Nanobody design against a phosphotyrosine protein phosphatase I domain-containing protein

The target, a bacterial phosphotyrosine protein phosphatase I domain-containing protein: MPAPSASRVVFLCTGNICRSPLAEALARQKLGATGLSFSSAGLEAPAGHPASRSSVEYALAKGAELAEHASQPVTAGLLADTAWVIGMTRSHAAIFRSRWGRVYDGAIGVLGLPGVDLAGRTHTPDDTVEVDDPYGRDRDAYFACGDQIDHLLARWADTFTALSRASRDAAQGESG

The starting nanobody (VHH), 112 residues long: EVQLVESGGGLVQAGGSLRLSCVASGITFGDSLRAWYRQPPGNERDWVATIEEDQTEYADSVKGRFTVSRDNAKNTLYLQMNSLEPEDTATYYCWDFRGLIWGQGTLVTVSS

Predicted starting complex, target first:
Amino acid sequence: MPAPSASRVVFLCTGNICRSPLAEALARQKLGATGLSFSSAGLEAPAGHPASRSSVEYALAKGAELAEHASQPVTAGLLADTAWVIGMTRSHAAIFRSRWGRVYDGAIGVLGLPGVDLAGRTHTPDDTVEVDDPYGRDRDAYFACGDQIDHLLARWADTFTALSRASRDAAQGESG
Amino acid sequence: EVQLVESGGGLVQAGGSLRLSCVASGITFGDSLRAWYRQPPGNERDWVATIEEDQTEYADSVKGRFTVSRDNAKNTLYLQMNSLEPEDTATYYCWDFRGLIWGQGTLVTVSS
Repeated sequence: MPAPSASRVVFLCTGNICRSPLAEALARQKLGATGLSFSSAGLEAPAGHPASRSSVEYALAKGAELAEHASQPVTAGLLADTAWVIGMTRSHAAIFRSRWGRVYDGAIGVLGLPGVDLAGRTHTPDDTVEVDDPYGRDRDAYFACGDQIDHLLARWADTFTALSRASRDAAQGESG
Repeated sequence: EVQLVESGGGLVQAGGSLRLSCVASGITFGDSLRAWYRQPPGNERDWVATIEEDQTEYADSVKGRFTVSRDNAKNTLYLQMNSLEPEDTATYYCWDFRGLIWGQGTLVTVSS
């Protein structure tokens, strides 16, 4: 079970190179005032890989920092303080649940379905917005992907604000 | 079936050069992201170099000495390694993001 004060949000894609690092950087920039810890990981990520150059360029254009990104796999250590794992697609969430559901007690979501914890659901709506992989496509495809992520993140603001409040309340109760 | 096969490793004196190759089969070749990693003896696998479309990136430890390139007609990724040093000794792996697969590795030993 996650700590009651868990305050990490992990964005998840396959490689942790194109999509989830960008989601992390944009979330940190837009929602840093929440005090939440934003991170990202990949289901098949090798360690230490920089983000895609087009993703870094998009982040820079939005005033977000991504140039220092190093890819990482999902680990038990990362998950121990994690309240949300948010996939870019339904498949990311489903694979994560299959692999990590026995040890991860936090919420599982898809970026295109803001605020919905999938842990208690038998399936995800067919019209769930998915962030398609821009990998192997041109700069315009990466920028369209970035715009999509940016728009979707704005719709998570209430969820993350509520999480921030709950996490602070739990930490205060634990110290008292 | 998708496979990556590295070749070109061997023993080389410090200051020397080697060119590694990674041949892909069973995957439709395009401008997919491909990388070289290396695993020094007793250590973790470290990222070395990446090529995506026409853009390349290098780990700081190899910048200016190593060059990654590809030949799409031959379905092959290359790593040209110049000015080799003993600390470059490692098993070198290629990795393909689209196929999410690793090669078996090729050993490079740099003697002083």

The site on the target is mostly loop. It takes in Thr14, Gly15, Ile17 and Cys18, then Glu44 and the stretch from Pro46 to Ser52, and Tyr135, while Arg53 and Tyr142 sit in helices. Numbering runs sequentially along each chain and follows no antibody scheme.

All structures and binding outcomes here come from computation, and none has been measured. Each round makes one or more changes to the template, meaning the best design so far, and is compared with it. The first template is the starting nanobody, which has no reliably modelled position on the target.

Round 1 makes the change F97A in CDR3, after which the binder is predicted to bind the target less tightly. Alanine removes an aromatic ring and most of the hydrophobic surface of the side chain. Neither version can be placed on the target with confidence, so no contacts are available to explain the loss. Phe97 stays.

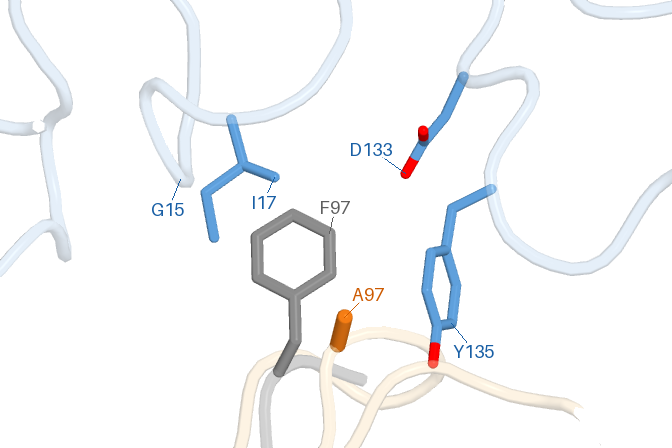
Close-up of F97A, with the old side chain in gray, the new one in orange, and target Gly15, Ile17, Asp133 and Tyr135 in blue. Each close-up shows one of several predicted models, with close polar atoms joined by dashes; only those that persist from model to model count as bonds in the text.

Round 2 tests E57Q in CDR2. Predicted verdict: gain. The binder now takes up a defined position, in which Gln57 hydrogen bonds to the backbone of target Ala51. Glutamine is about the size of glutamate, but it is uncharged and can donate a hydrogen bond. Either difference could be what helps beside this loop, though there is no dependable view of the old glutamate for comparison. E57Q enters the template.

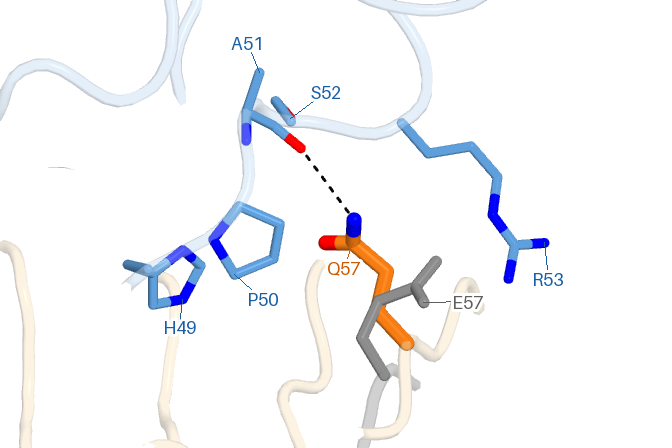
Close-up of E57Q with target His49, Pro50, Ala51, Ser52 and Arg53.

In round 3, the computed binding outcome for T50L in CDR2, against the template, is a large loss. Binder Thr50 both hydrogen bonds to target His49 and rests against it, whereas the leucine variant has no clear placement. Leucine is bulkier and has no hydroxyl, so it probably gives up the bond and fits poorly beside the histidine. Thr50 stays.

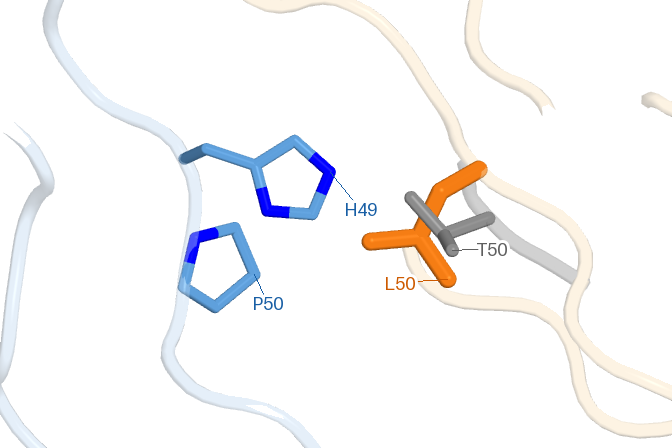
Close-up of T50L with target His49 and Pro50.

Round 4 pairs E52Y in CDR2 with W95Y in CDR3, and the predicted binding verdict is unfavorable. In the template, Glu52 hydrogen bonds to target Ser52, Tyr142 and the backbone of Gly136, and lies against Tyr135. Binder Trp95 covers target Ile17 and Pro46. With both tyrosines in place, the binding geometry becomes uncertain. Tyrosine may be unable to reproduce the polar network of the carboxylate, or the broad nonpolar face of the tryptophan, but this round cannot separate the two. Neither change is kept.

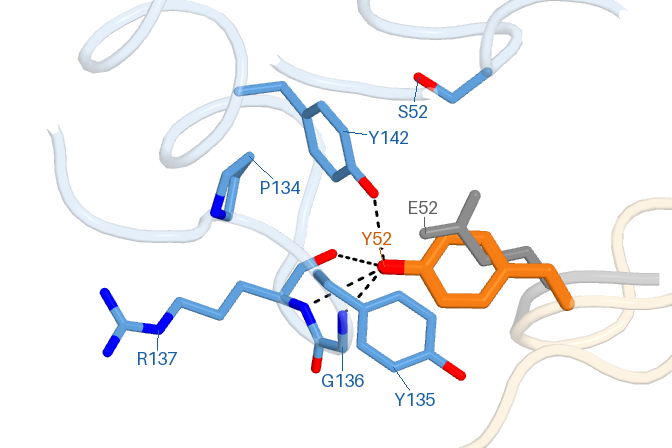
Close-up of E52Y with target residues including Ser52, Tyr135, Gly136 and Tyr142.

In round 5, the S32N variant, changed in CDR1, is predicted to bind the target about as well as the template. Binder Ser32 only grazes target Tyr135, and the longer asparagine makes fuller contact with it. That contact brings no evident benefit, perhaps because a polar amide gains little from lying against the tyrosine. The template keeps Ser32.

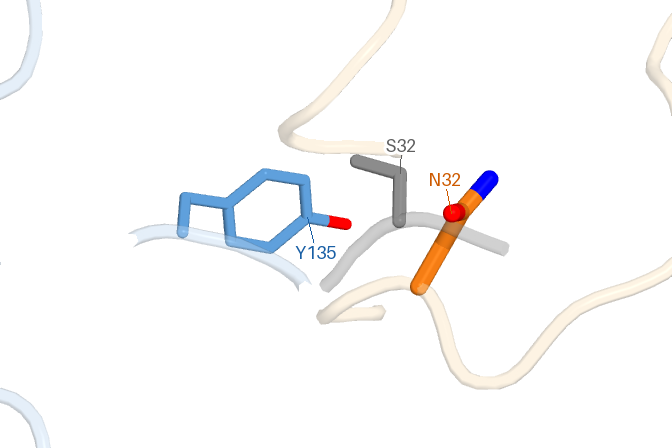
Close-up of S32N with target Tyr135.

Round 6 combines A35S in CDR1 with Q55F in CDR2, and the binder is now expected to bind far more tightly. Binder Ala35 scarcely reaches target His49, whereas the hydroxyl of Ser35 hydrogen bonds to it. Binder Gln55 brushes target Arg53 and Ser54, whereas Phe55 settles against Arg53. Elsewhere, binder Phe97 gains contact with target Cys18, and binder Glu52 loses its hydrogen bond to target Tyr142.

Both changes make chemical sense. Serine gives the histidine a polar partner with little added bulk, and an aromatic ring can attract the flat, positively charged end of an arginine through a cation–π interaction. This round alone cannot divide the credit, and both changes are carried forward.

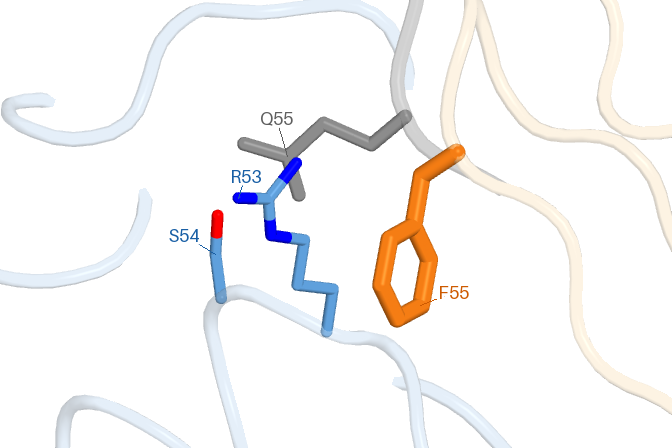
Close-up of Q55F with target Arg53 and Ser54.

Round 7 tests F97S in CDR3. Predicted verdict: loss. Binder Phe97 spans target Ile17, Cys18 and Tyr135, and serine holds on to Tyr135 alone. New packing of binder Leu33 against target Ser52, and of binder Glu52 against target Arg53, does not compensate. Alanine and serine have now both fared worse here, which suggests that this nonpolar patch needs a large hydrophobic side chain to cover it. Phe97 stays.

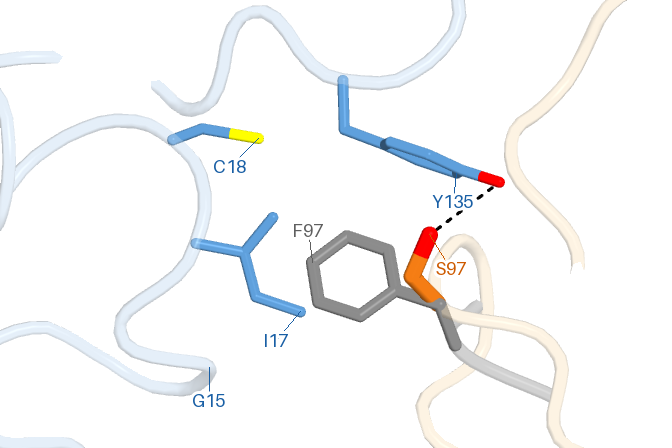
Close-up of F97S with target Gly15, Ile17, Cys18 and Tyr135.

In round 8, the computed binding outcome for F55I in CDR2 is a large loss relative to the template. Isoleucine still contacts target Arg53, and hydrogen bonds even appear from binder Glu52 to target Tyr142, from the backbone of binder Thr56 to target Arg53, and from binder Gln57 to the backbone of target Ala51. Binder Phe97, meanwhile, loses touch with target Cys18. The likely reading is that a branched aliphatic side chain cannot replace a flat ring against the arginine, and that the added bonds are worth less than what is lost. Phe55 stays.

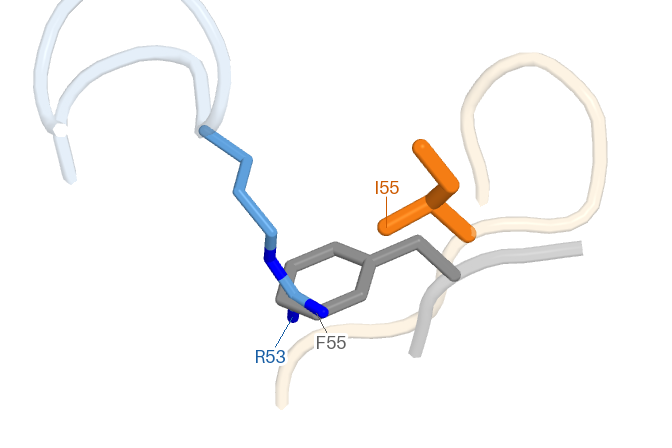
Close-up of F55I with target Arg53.

Round 9 pairs L33D in CDR1 with L100E in CDR3, and the predicted binding verdict is strongly unfavorable. Binder Leu33 lies against target His49 and Tyr135, with a hydrogen bond from its own backbone to Tyr135. Binder Leu100 lies against target Thr14 and Glu44. The variant cannot be positioned reliably. Burying a charge at 33 could be costly, and a glutamate at 100 could repel target Glu44, but the share of each is unknown. Both leucines stay.

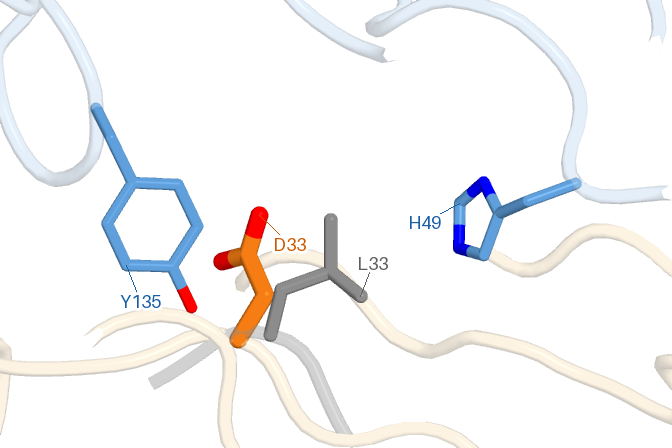
Close-up of L33D with target His49 and Tyr135.

In round 10, the F55M variant, changed in CDR2, is predicted to bind the target much worse. Methionine rests on target Arg53 as phenylalanine does, so the contacts alone do not explain the drop. Taken with the isoleucine result, it suggests that hydrophobicity is not enough here and that the rigid aromatic face matters. The template is unchanged.

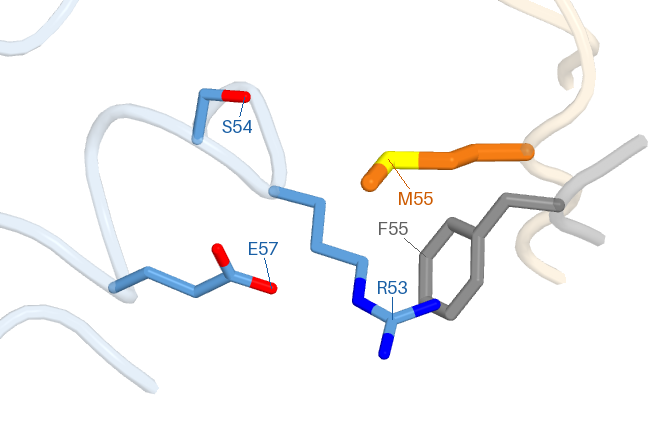
Close-up of F55M with target Arg53, Ser54 and Glu57.

Round 11 makes the change T50D in CDR2, after which the binder is expected to bind far less tightly. The hydrogen bond and close fit between Thr50 and target His49 give way to a complex with no well-defined arrangement. Aspartate can in principle bond to histidine, so polarity alone seems insufficient. Its charge and different shape may both be awkward in this spot. Thr50 stays.

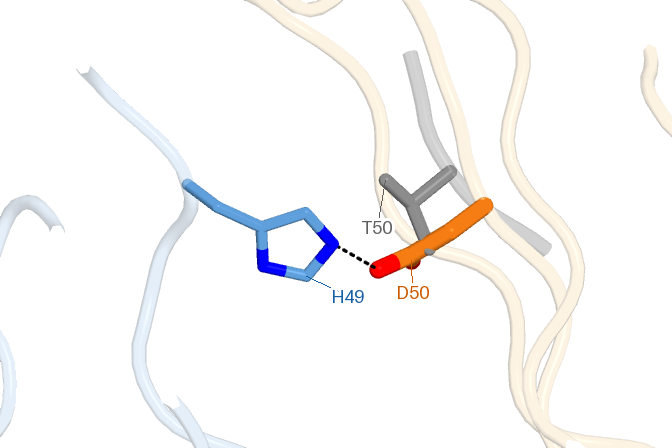
Close-up of T50D with target His49.

Round 12 tests T50I in CDR2. Predicted verdict: loss. Isoleucine keeps the packing against target His49 but cannot make the hydrogen bond. Binder Leu33 also comes away from His49, and binder Phe97 from target Cys18. The loss is smaller than with leucine or aspartate, plausibly because isoleucine branches at the β-carbon as threonine does. Together, the variants suggest that both the compact branched shape and the neutral hydroxyl count. Thr50 is retained.

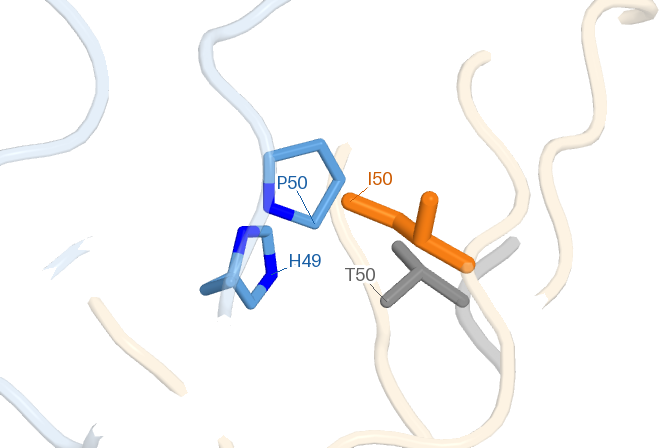
Close-up of T50I with target His49 and Pro50.

In round 13, the computed binding outcome for R98G in CDR3 is a gain over the template. Binder Arg98 leans on target Tyr135, and glycine hardly meets it, so the improvement comes with less contact and the contacts do not account for it. Removing a long, charged side chain may lower the cost of binding, or glycine may let the loop relax next to Phe97. R98G joins the template.

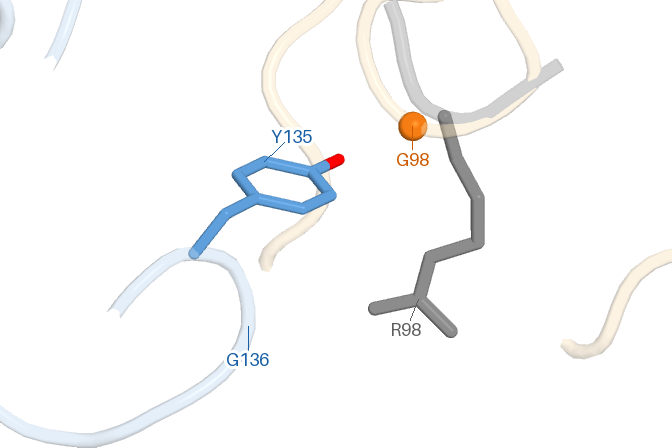
Close-up of R98G with target Tyr135 and Gly136.

Round 14 looks at F55Q in CDR2, and the predicted binding verdict is strongly unfavorable. Glutamine keeps contact with target Arg53 and adds a hydrogen bond to it. Binder Glu52 gains a bond to target Tyr142, binder Gln57 gains one to the backbone of target Ala51, and binder Phe97 reaches target Gly15. Against that, Glu52 loses its bond to the backbone of target Arg53, and binder Trp95 loses contact with target His49.

This change restores the starting residue while leaving Ser35 in place, so it isolates Phe55 as a major contributor in this template. As in round 8, extra hydrogen bonds do not appear to make up for the ring. Phe55 stays.

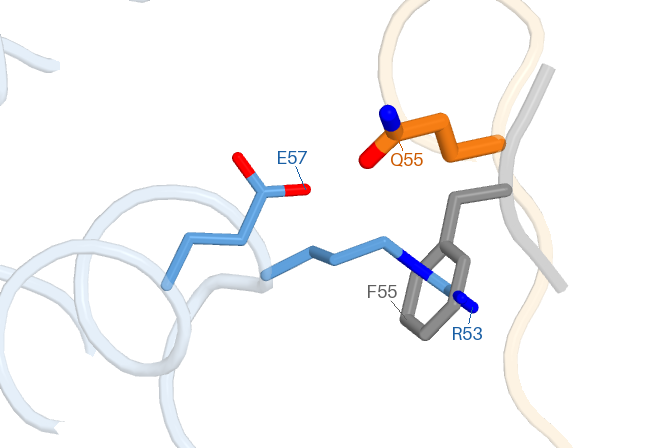
Close-up of F55Q with target Arg53 and Glu57.

In round 15, the S32G variant, changed in CDR1, is predicted to bind the target better. Serine and glycine both make only glancing contact with target Tyr135, which leaves the gain unexplained by contacts. Since the larger asparagine is neutral here, crowding seems an unlikely cause. Glycine may instead allow a backbone shape that suits the neighboring Leu33. S32G is carried forward.

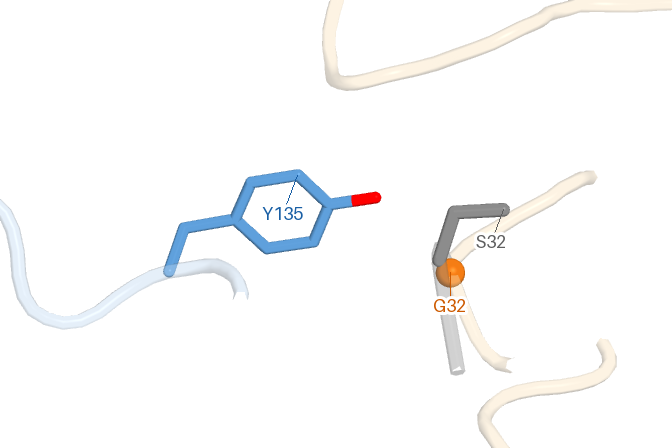
Close-up of S32G with target Tyr135.

The best design overall carries S32G, A35S, Q55F, E57Q and R98G. It is predicted to bind far better than the starting nanobody, and its interface is modelled with confidence.

Its sequence: EVQLVESGGGLVQAGGSLRLSCVASGITFGDGLRSWYRQPPGNERDWVATIEEDFTQYADSVKGRFTVSRDNAKNTLYLQMNSLEPEDTATYYCWDFGGLIWGQGTLVTVSS

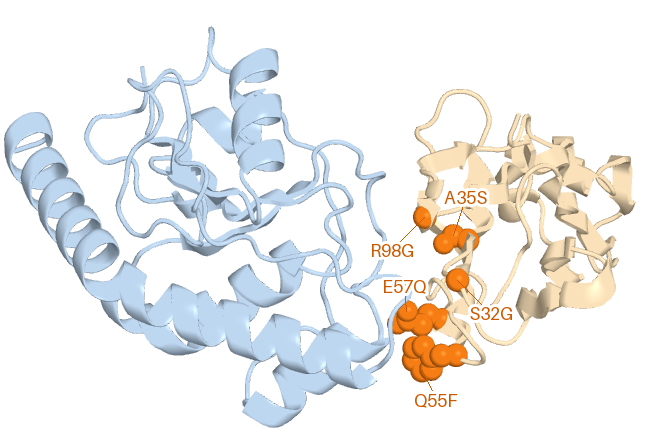
The whole final complex, with the target in pale blue, the binder in pale orange, and the side chains that differ from the start as orange spheres.

The predictions favor a binder that surrounds target His49. Small, neutral hydroxyl side chains at binder positions 35 and 50 hydrogen bond to it, with threonine preferred at 50 and the value of Ser35 untested on its own. Binder Leu33, Trp95 and the framework residues Tyr37 and Trp47 pack around the same histidine. Nearby, binder Trp102 covers target Pro46, and binder Leu100 meets target Glu44. At binder position 57, glutamine is favored over glutamate and ends up against target Pro50.

They also favor an aromatic ring at 55 against target Arg53, and a large hydrophobic side chain at 97 across target Ile17, Cys18 and Tyr135, with phenylalanine the best tried at both. In the final model, binder Asp54 forms a salt bridge with Arg53, while binder Glu52 hydrogen bonds to target Ser52 and the Arg53 backbone. At 32 and 98, on the fringe of target Tyr135, glycine does best among the residues tried.

On these predictions, the things to avoid are extra bulk or negative charge at 50, small side chains at 97, acidic residues at 33 and 100 together, tyrosines at 52 and 95 together, and giving up the ring at 55, even in exchange for more hydrogen bonds.